# Side-chain changes in a minibinder against an Actinophytocola protein

The target was a subtilisin inhibitor domain-containing protein from Actinophytocola.

Target sequence: MNLTRIGGALLAAALPFAVTGVASASTSTSLTLTLSSPDGVEEVVELECDPPGGSHPNAKSACVELHMAQGDFDKLADHQPSASCTMEYRPLTAEARGTWHGNPADWRHEFGNDCTLRAATGSVFRF

Starting minibinder, 64 residues: HHHHHHHSSNSDAEEEEALRRMYRNERDKYRKSGGGGEDDEEAERLLRMIQKYLQDFEDAQQQQ

Here is the predicted structure of the unmutated complex.
Amino acid sequence: MNLTRIGGALLAAALPFAVTGVASASTSTSLTLTLSSPDGVEEVVELECDPPGGSHPNAKSACVELHMAQGDFDKLADHQPSASCTMEYRPLTAEARGTWHGNPADWRHEFGNDCTLRAATGSVFRF
Amino acid sequence: HHHHHHHSSNSDAEEEEALRRMYRNERDKYRKSGGGGEDDEEAERLLRMIQKYLQDFEDAQQQQ
Repeated sequence: MNLTRIGGALLAAALPFAVTGVASASTSTSLTLTLSSPDGVEEVVELECDPPGGSHPNAKSACVELHMAQGDFDKLADHQPSASCTMEYRPLTAEARGTWHGNPADWRHEFGNDCTLRAATGSVFRF
Repeated sequence: HHHHHHHSSNSDAEEEEALRRMYRNERDKYRKSGGGGEDDEEAERLLRMIQKYLQDFEDAQQQQ
């Protein structure tokens, strides 16, 4: 068993203070989230995580859901309650662009209606 | 909605409920020991994060 794997950060930096030794190597998360329809109507919010912020009205839950999916927007559905949706066709396109934990994020998916969007993305596209 | 509606305070209640659900689900998933040590650390970090955010909602209610 090896304690050196805890957090991976080292406090031994010659900085004036060593407060960073307990944090994992999480870095900035800043995403622009966009919803559009064929009519051109768009909703756009900024989402920040760690800490949660931006203009997103549900930033806390959205950030938790992204953490559970490890930043993979295609895996958001794995963490949602089951839902039954109609086959009504009122398509929406969801986009995410920016940075997740320091890495580029660029994701786009069309959904057949808002029910399937909600079922697949939870709070992340609830704006 | 009932016949009253105002601004977006409903989204806070819905967000708090979602966080409580995610907390329970994550806790139950990892209450069964037997994950690797790395999985336990991620689960603990996530549970602490959710609990912090739930505390933020509780603090806001007390301040009104």

All structures and effects on binding described here were computed, not measured.

## Step 1: N25M

Asn25, in the binder's first helix, had no lasting contact with the target. N25M made no real difference to predicted binding. The methionine reached the target's Met68 and His79, and binder Arg21 gained a hydrogen bond to the His79 backbone. These added contacts brought no evident benefit, and the starting design remained the current lead.

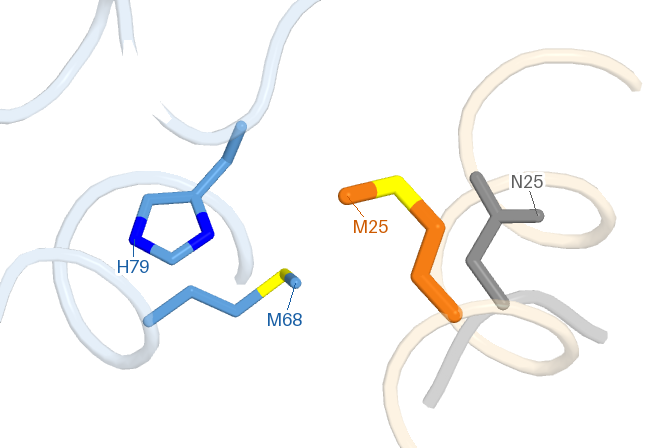
N25M near the target's Met68 and His79, with the old side chain in gray, the new one in orange and target residues in blue. The close-ups each come from a single predicted structure, whose polar contacts are dashed; the text counts only contacts that most of the models share.

## Step 2: E42A, L46V and I50A

In the second helix, Glu42 grazed the target's Gln70, Leu46 rested on Met68, and Ile50 on Val64. The sequence containing E42A, L46V and I50A was predicted to bind more loosely and was set aside. Binder Val46 met His67 and Met68, but Ala50 hardly reached Val64, and Ala42 lost touch. Smaller side chains may have covered this hydrophobic patch less well, though no single change could be blamed.

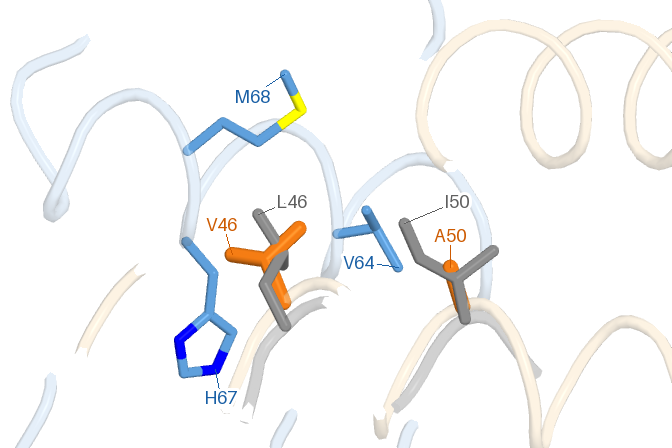
L46V and I50A opposite the target's Val64, His67 and Met68.

## Step 3: E15V, Y53E and F57Y

Glu15, in the first helix, lay against the target's Asn58 and Ser61, hydrogen-bonding to Ser61 and to the backbone of Lys60 and Ser61. In the second helix, Tyr53 covered the target's Pro52, Lys60 and Val64, while Phe57 leaned on Lys60.

Predicted binding by the E15V, Y53E and F57Y variant trailed far behind that of the current lead, and the complex could not be modelled reliably. Valine has no hydrogen-bonding side chain, and glutamate suits a nonpolar surface poorly, so either could have contributed.

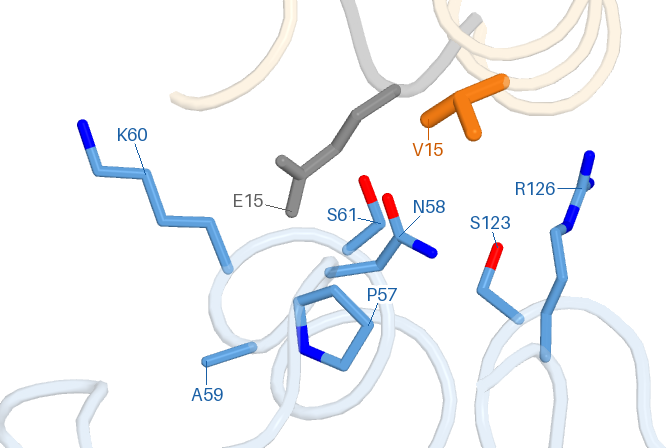
E15V beside target residues Pro57 to Ser61, Ser123 and Arg126.

## Step 4: A18E, L46A and Y53F

Binder Ala18, in the first helix, brushed the target's Ser123, while Leu46 touched Met68 and Tyr53 spanned Pro52, Lys60 and Val64. The predicted outcome of A18E, L46A and Y53F for engagement of the target was a loss.

Phe53 kept the tyrosine's partners and Ala46 still met Met68. Elsewhere in the binder, Arg45 gained contact with His67 and Leu19 lost Val64. The new Glu18 sat near the target's Glu65, making charge repulsion one plausible cause, alongside the reduced bulk at position 46.

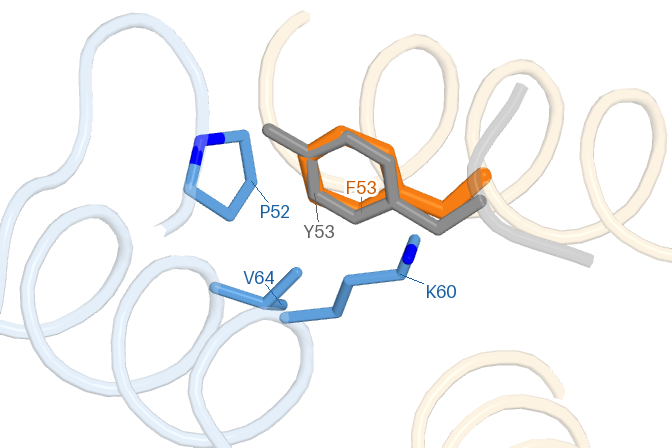
Y53F against the target's Pro52, Lys60 and Val64.

## Step 5: E15M, R45Q and F57I

Binder Glu15 held the target's Lys60–Ser61 backbone, Phe57 touched Lys60, and Arg45, in the second helix, had no regular partner. With E15M, R45Q and F57I, the binder was expected to bind much less readily. It shifted on the target, and none of the three new residues held a contact. Losing the glutamate's hydrogen bonds may have freed it to move, although that change was not isolated.

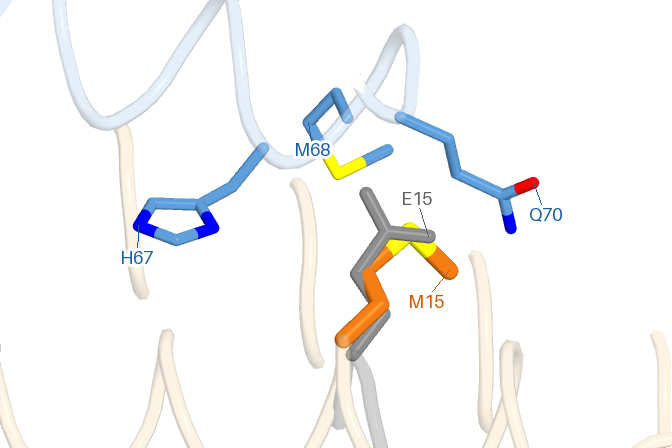
E15M with the target's His67, Met68 and Gln70, the old binder overlaid on the new pose.

## Step 6: L19F

Leu19, in the first helix, nestled against the target's Lys60, Ser61 and Val64. L19F made predicted binding much weaker, leaving no dependable model of the complex. Both residues are hydrophobic, so shape was the likelier problem: a broad, rigid ring may not fit where leucine did.

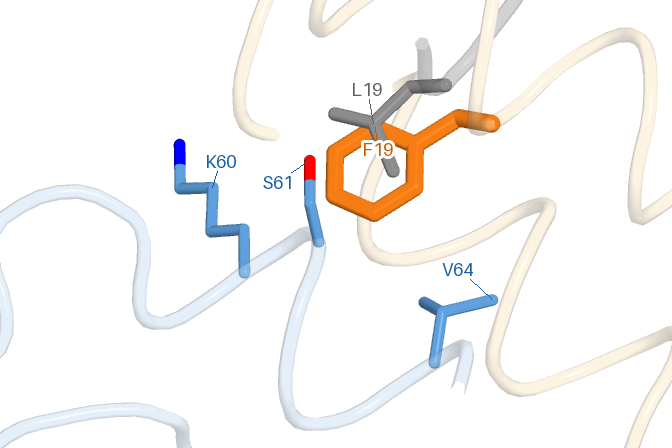
L19F beside the target's Lys60, Ser61 and Val64.

## Step 7: E15S

E15S alone replaced the binder carboxylate that hydrogen-bonded to the target's Lys60 and Ser61. This sequence was predicted to bind far more loosely, and its placement was uncertain. Serine can form hydrogen bonds, but it is short and uncharged. The site lies at the start of a target helix, where exposed backbone NH groups and a partial positive charge probably favor a carboxylate.

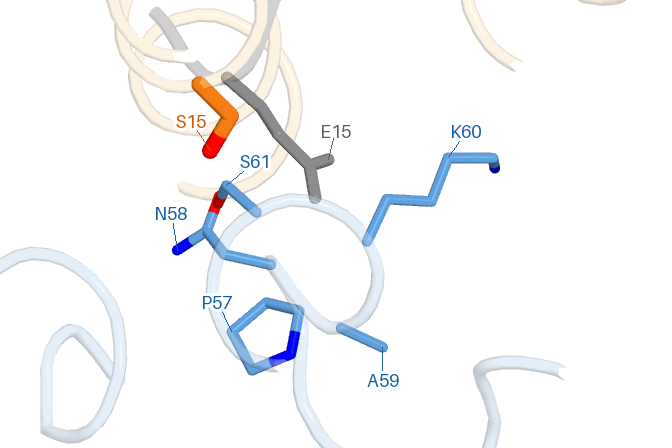
E15S beside target residues Pro57 to Ser61, the variant overlaid on the earlier pose.

## Step 8: E26R

Glu26, in the first helix, only skimmed the target's Met68. Computed binding by the E26R variant resembled that of the current lead, which was retained. The arginine found no stable partner, suggesting that this position was too peripheral for its charge to matter.

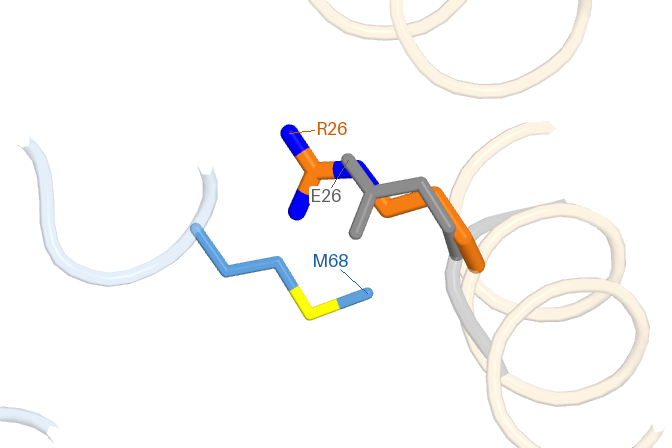
E26R near the target's Met68.

## Step 9: E15R

E15R reversed the charge of the binder residue facing the target's Asn58, Lys60 and Ser61. The predicted outcome for engagement was a large loss. The binder adopted another pose, with Arg15 against His67, Met68 and Gln70 and hydrogen-bonded to the Met68 backbone. A positively charged hydrogen-bond donor presumably could not serve a site that called for an acceptor.

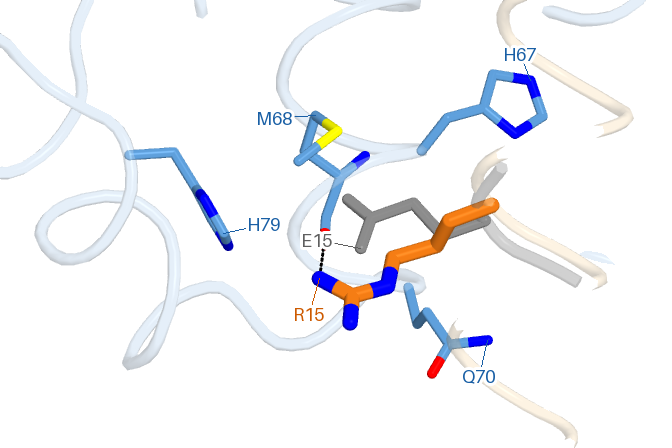
E15R with the target's His67, Met68, Gln70 and His79, the old binder overlaid on the new pose.

## Step 10: M22F

Met22, in the first helix, lay among the target's Ser61, Val64, Glu65 and Met68. Carrying M22F, the binder was expected to bind far less readily, and no trustworthy arrangement emerged. An aromatic ring was probably too wide for the space between these turns of the target helix.

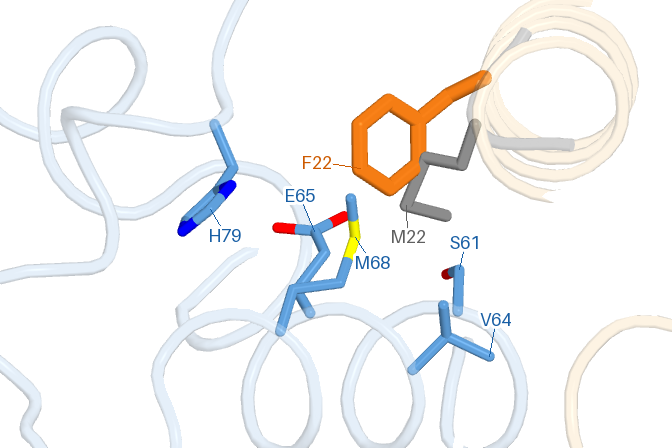
M22F with the target's Ser61, Val64, Glu65, Met68 and His79, the variant overlaid on the earlier pose.

## Step 11: R21K

Arg21, in the first helix, rested on the target's Pro81. R21K left predicted binding essentially unchanged and was not adopted. Lysine preserved the charge but gave up the proline contact, which therefore seemed dispensable.

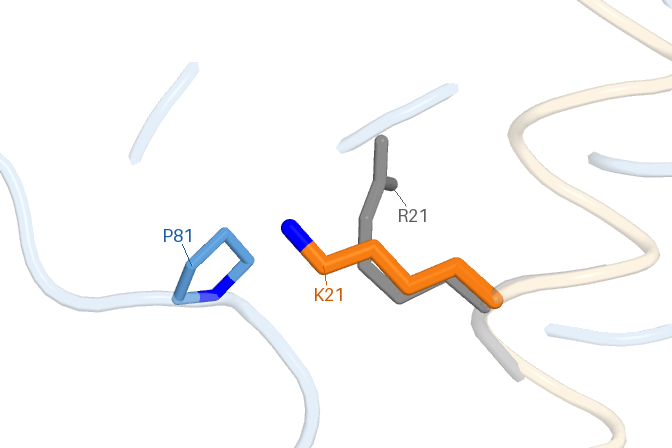
R21K near the target's Pro81.

## Step 12: E15Q, K29E and F57Y

Binder Glu15 bonded to the target's Lys60 and Ser61, Lys29 in the first helix just reached His79, and Phe57 lay on Lys60. The sequence containing E15Q, K29E and F57Y bound more loosely in the prediction.

The binder settled differently, with Gln15 against the target's His67 and Gln70, and neither Glu29 nor Tyr57 engaged. Glutamine has glutamate's length without its charge, so the result was consistent with a need for carboxylate, though the other changes may have contributed.

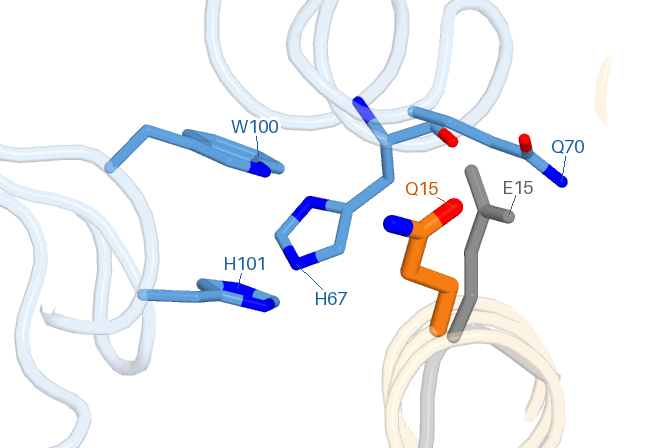
E15Q with the target's His67, Gln70, Trp100 and His101, the old binder overlaid on the new pose.

## Step 13: E15H

E15H put an imidazole ring in place of the binder carboxylate at the target's Lys60–Ser61 backbone. Modelled binding by this variant trailed that of the current lead. In an altered pose, His15 hydrogen-bonded to the target's His67 and touched Gln70 and Trp100. These contacts apparently did not compensate for leaving the original site.

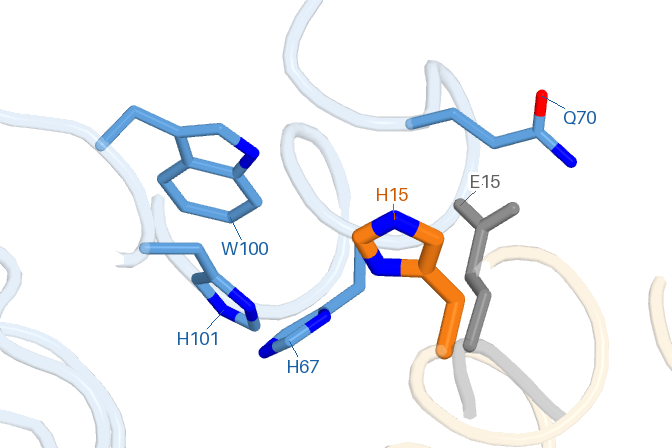
E15H with the target's His67, Gln70, Trp100 and His101, the old binder overlaid on the new pose.

## Step 14: Y53I

Binder Tyr53 stretched across the target's Pro52, Lys60 and Val64. The computed outcome of Y53I for engagement was a loss. Isoleucine retained only Lys60. Since phenylalanine had kept all three contacts in step 4, the breadth of the ring probably provided the coverage.

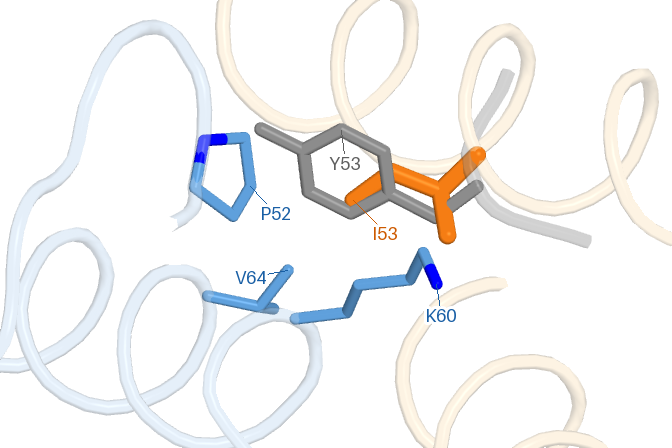
Y53I opposite the target's Pro52, Lys60 and Val64.

## Step 15: Q61R

Binder Gln61, late in the second helix, made no persistent contact with the target. With Q61R, the binder was predicted to bind more readily, and this variant became the current lead. The arginine did not engage the target either, so the contacts did not explain the gain.

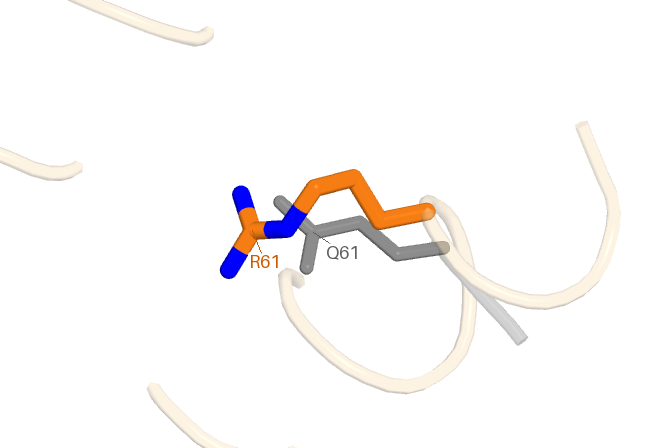
Q61R, with no target residue close enough to be drawn.

## Step 16: R20Q, M22F and Y53D

Binder Arg20, in the first helix, had no fixed partner. Met22 sat among the target's Ser61, Val64, Glu65 and Met68, and Tyr53 covered Pro52, Lys60 and Val64. Together, R20Q, M22F and Y53D made predicted binding much weaker, and the pose was unresolved. M22F had been very damaging alone and could have accounted for this, leaving the other two effects unknown.

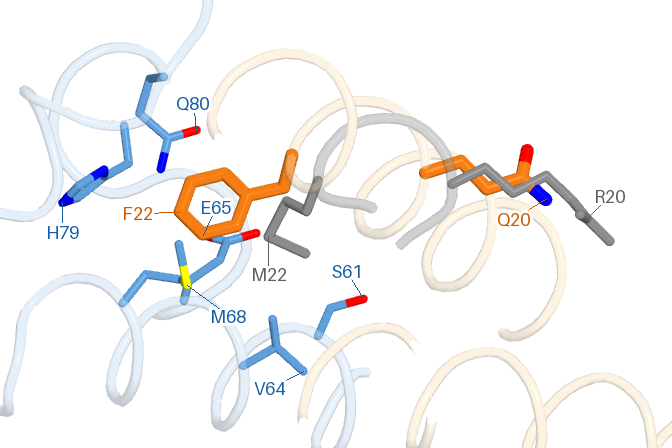
M22F and R20Q with the target's Ser61, Val64, Glu65, Met68, His79 and Gln80.

## Step 17: L19Y

L19Y replaced the binder leucine that met the target's Lys60, Ser61 and Val64. The resulting sequence was predicted to bind far more loosely and could not be placed with confidence. Tyrosine fared like phenylalanine, strengthening the inference that this position lacked room for a ring.

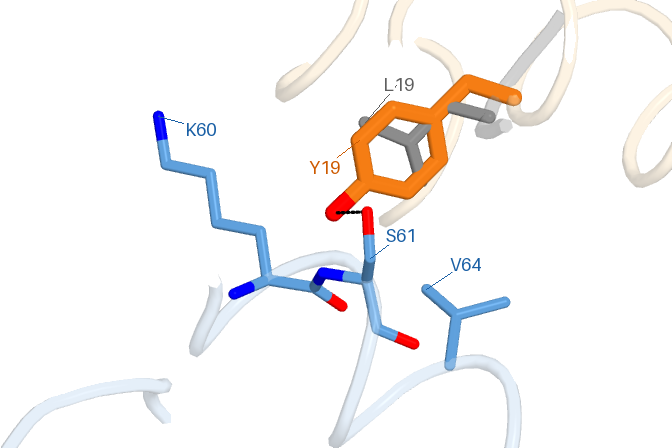
L19Y beside the target's Lys60, Ser61 and Val64.

## Step 18: S11A, E15D and M22L

Binder Ser11, in the first helix, lightly touched the target's Pro57 and Asn58. In the current lead, Glu15 hydrogen-bonded to Ser61 and the backbone of Ala59 through Ser61, while Met22 contacted Ser61, Val64, Glu65 and Met68. Predicted binding by the S11A, E15D and M22L variant surpassed that of the current lead, and all three changes were carried forward.

Ala11 settled onto Pro57, and Leu22 kept all the methionine's partners. Asp15 preserved the hydrogen bonds to Lys60 and Ser61, lost the one to Ala59 and gained a backbone hydrogen bond with Asn58. The gain came despite the loss of binder Glu14's salt bridge to Arg126, Leu19's contact with Val64 and Arg21's with Pro81. A shorter carboxylate flanked by compact nonpolar residues may have fitted more snugly, but the credit could not be divided.

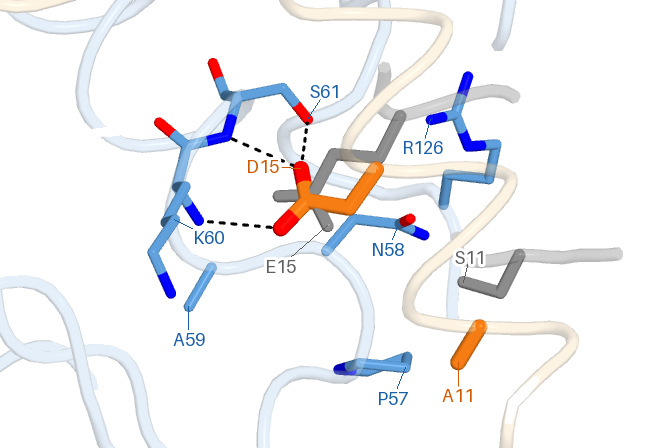
E15D and S11A beside target residues Pro57 to Ser61 and Arg126.

## Step 19: H4T

His4, in a loop near the binder's N-terminus, had no sustained target contact. The predicted outcome of H4T for engagement was no appreciable change. Threonine likewise found no lasting partner, as expected outside the interface, and the current lead stood.

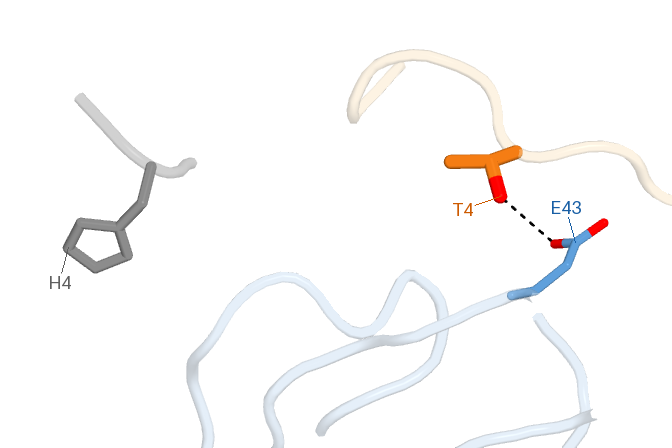
H4T with the target's Glu43, the old binder overlaid on the new pose.

## The resulting design and the target's preferences

The best design came from step 18 and carried S11A, E15D, M22L and Q61R. Its interface was modelled with confidence, and it was predicted to bind better than the starting sequence.

Final sequence: HHHHHHHSSNADAEDEEALRRLYRNERDKYRKSGGGGEDDEEAERLLRMIQKYLQDFEDARQQQ

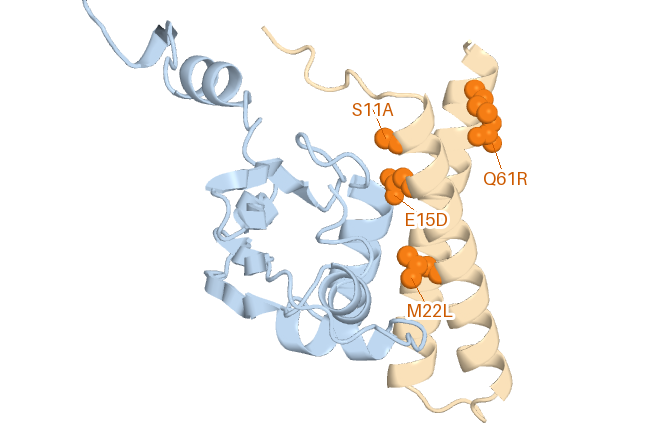
The final complex, with the target in pale blue, the binder in pale orange and side chains that differ from the start as orange spheres.

The predictions favored, above all, a carboxylate at binder position 15, accepting hydrogen bonds where the target's loop turns into a helix around Lys60 and Ser61. Aspartate and glutamate both held this site. Every variant with another residue there fared worse and either moved or lost a reliable pose.

Along that target helix, the predictions favored aliphatic side chains: leucine at binder position 19, and leucine or methionine at 22. The binder's second helix completed the interface, with Leu46, Met49 and Ile50 over the target's Val64, His67 and Met68, the broad ring of Tyr53 across Pro52, Lys60 and Val64, and Phe57 on Lys60. Alanine at 11 accompanied a gain, while the benefit of arginine at 61 remained unexplained. The changes tried alone at binder positions 4, 21, 25 and 26 mattered little.

The clearest things to avoid, by these predictions, were losing the acid at 15, placing aromatic rings at 19 or 22, and trading the ring at 53 for a smaller side chain. More tentatively, since the evidence came from combined changes, they argued against trimming positions 46 and 50 or setting an acid at 18 beside the target's Glu65.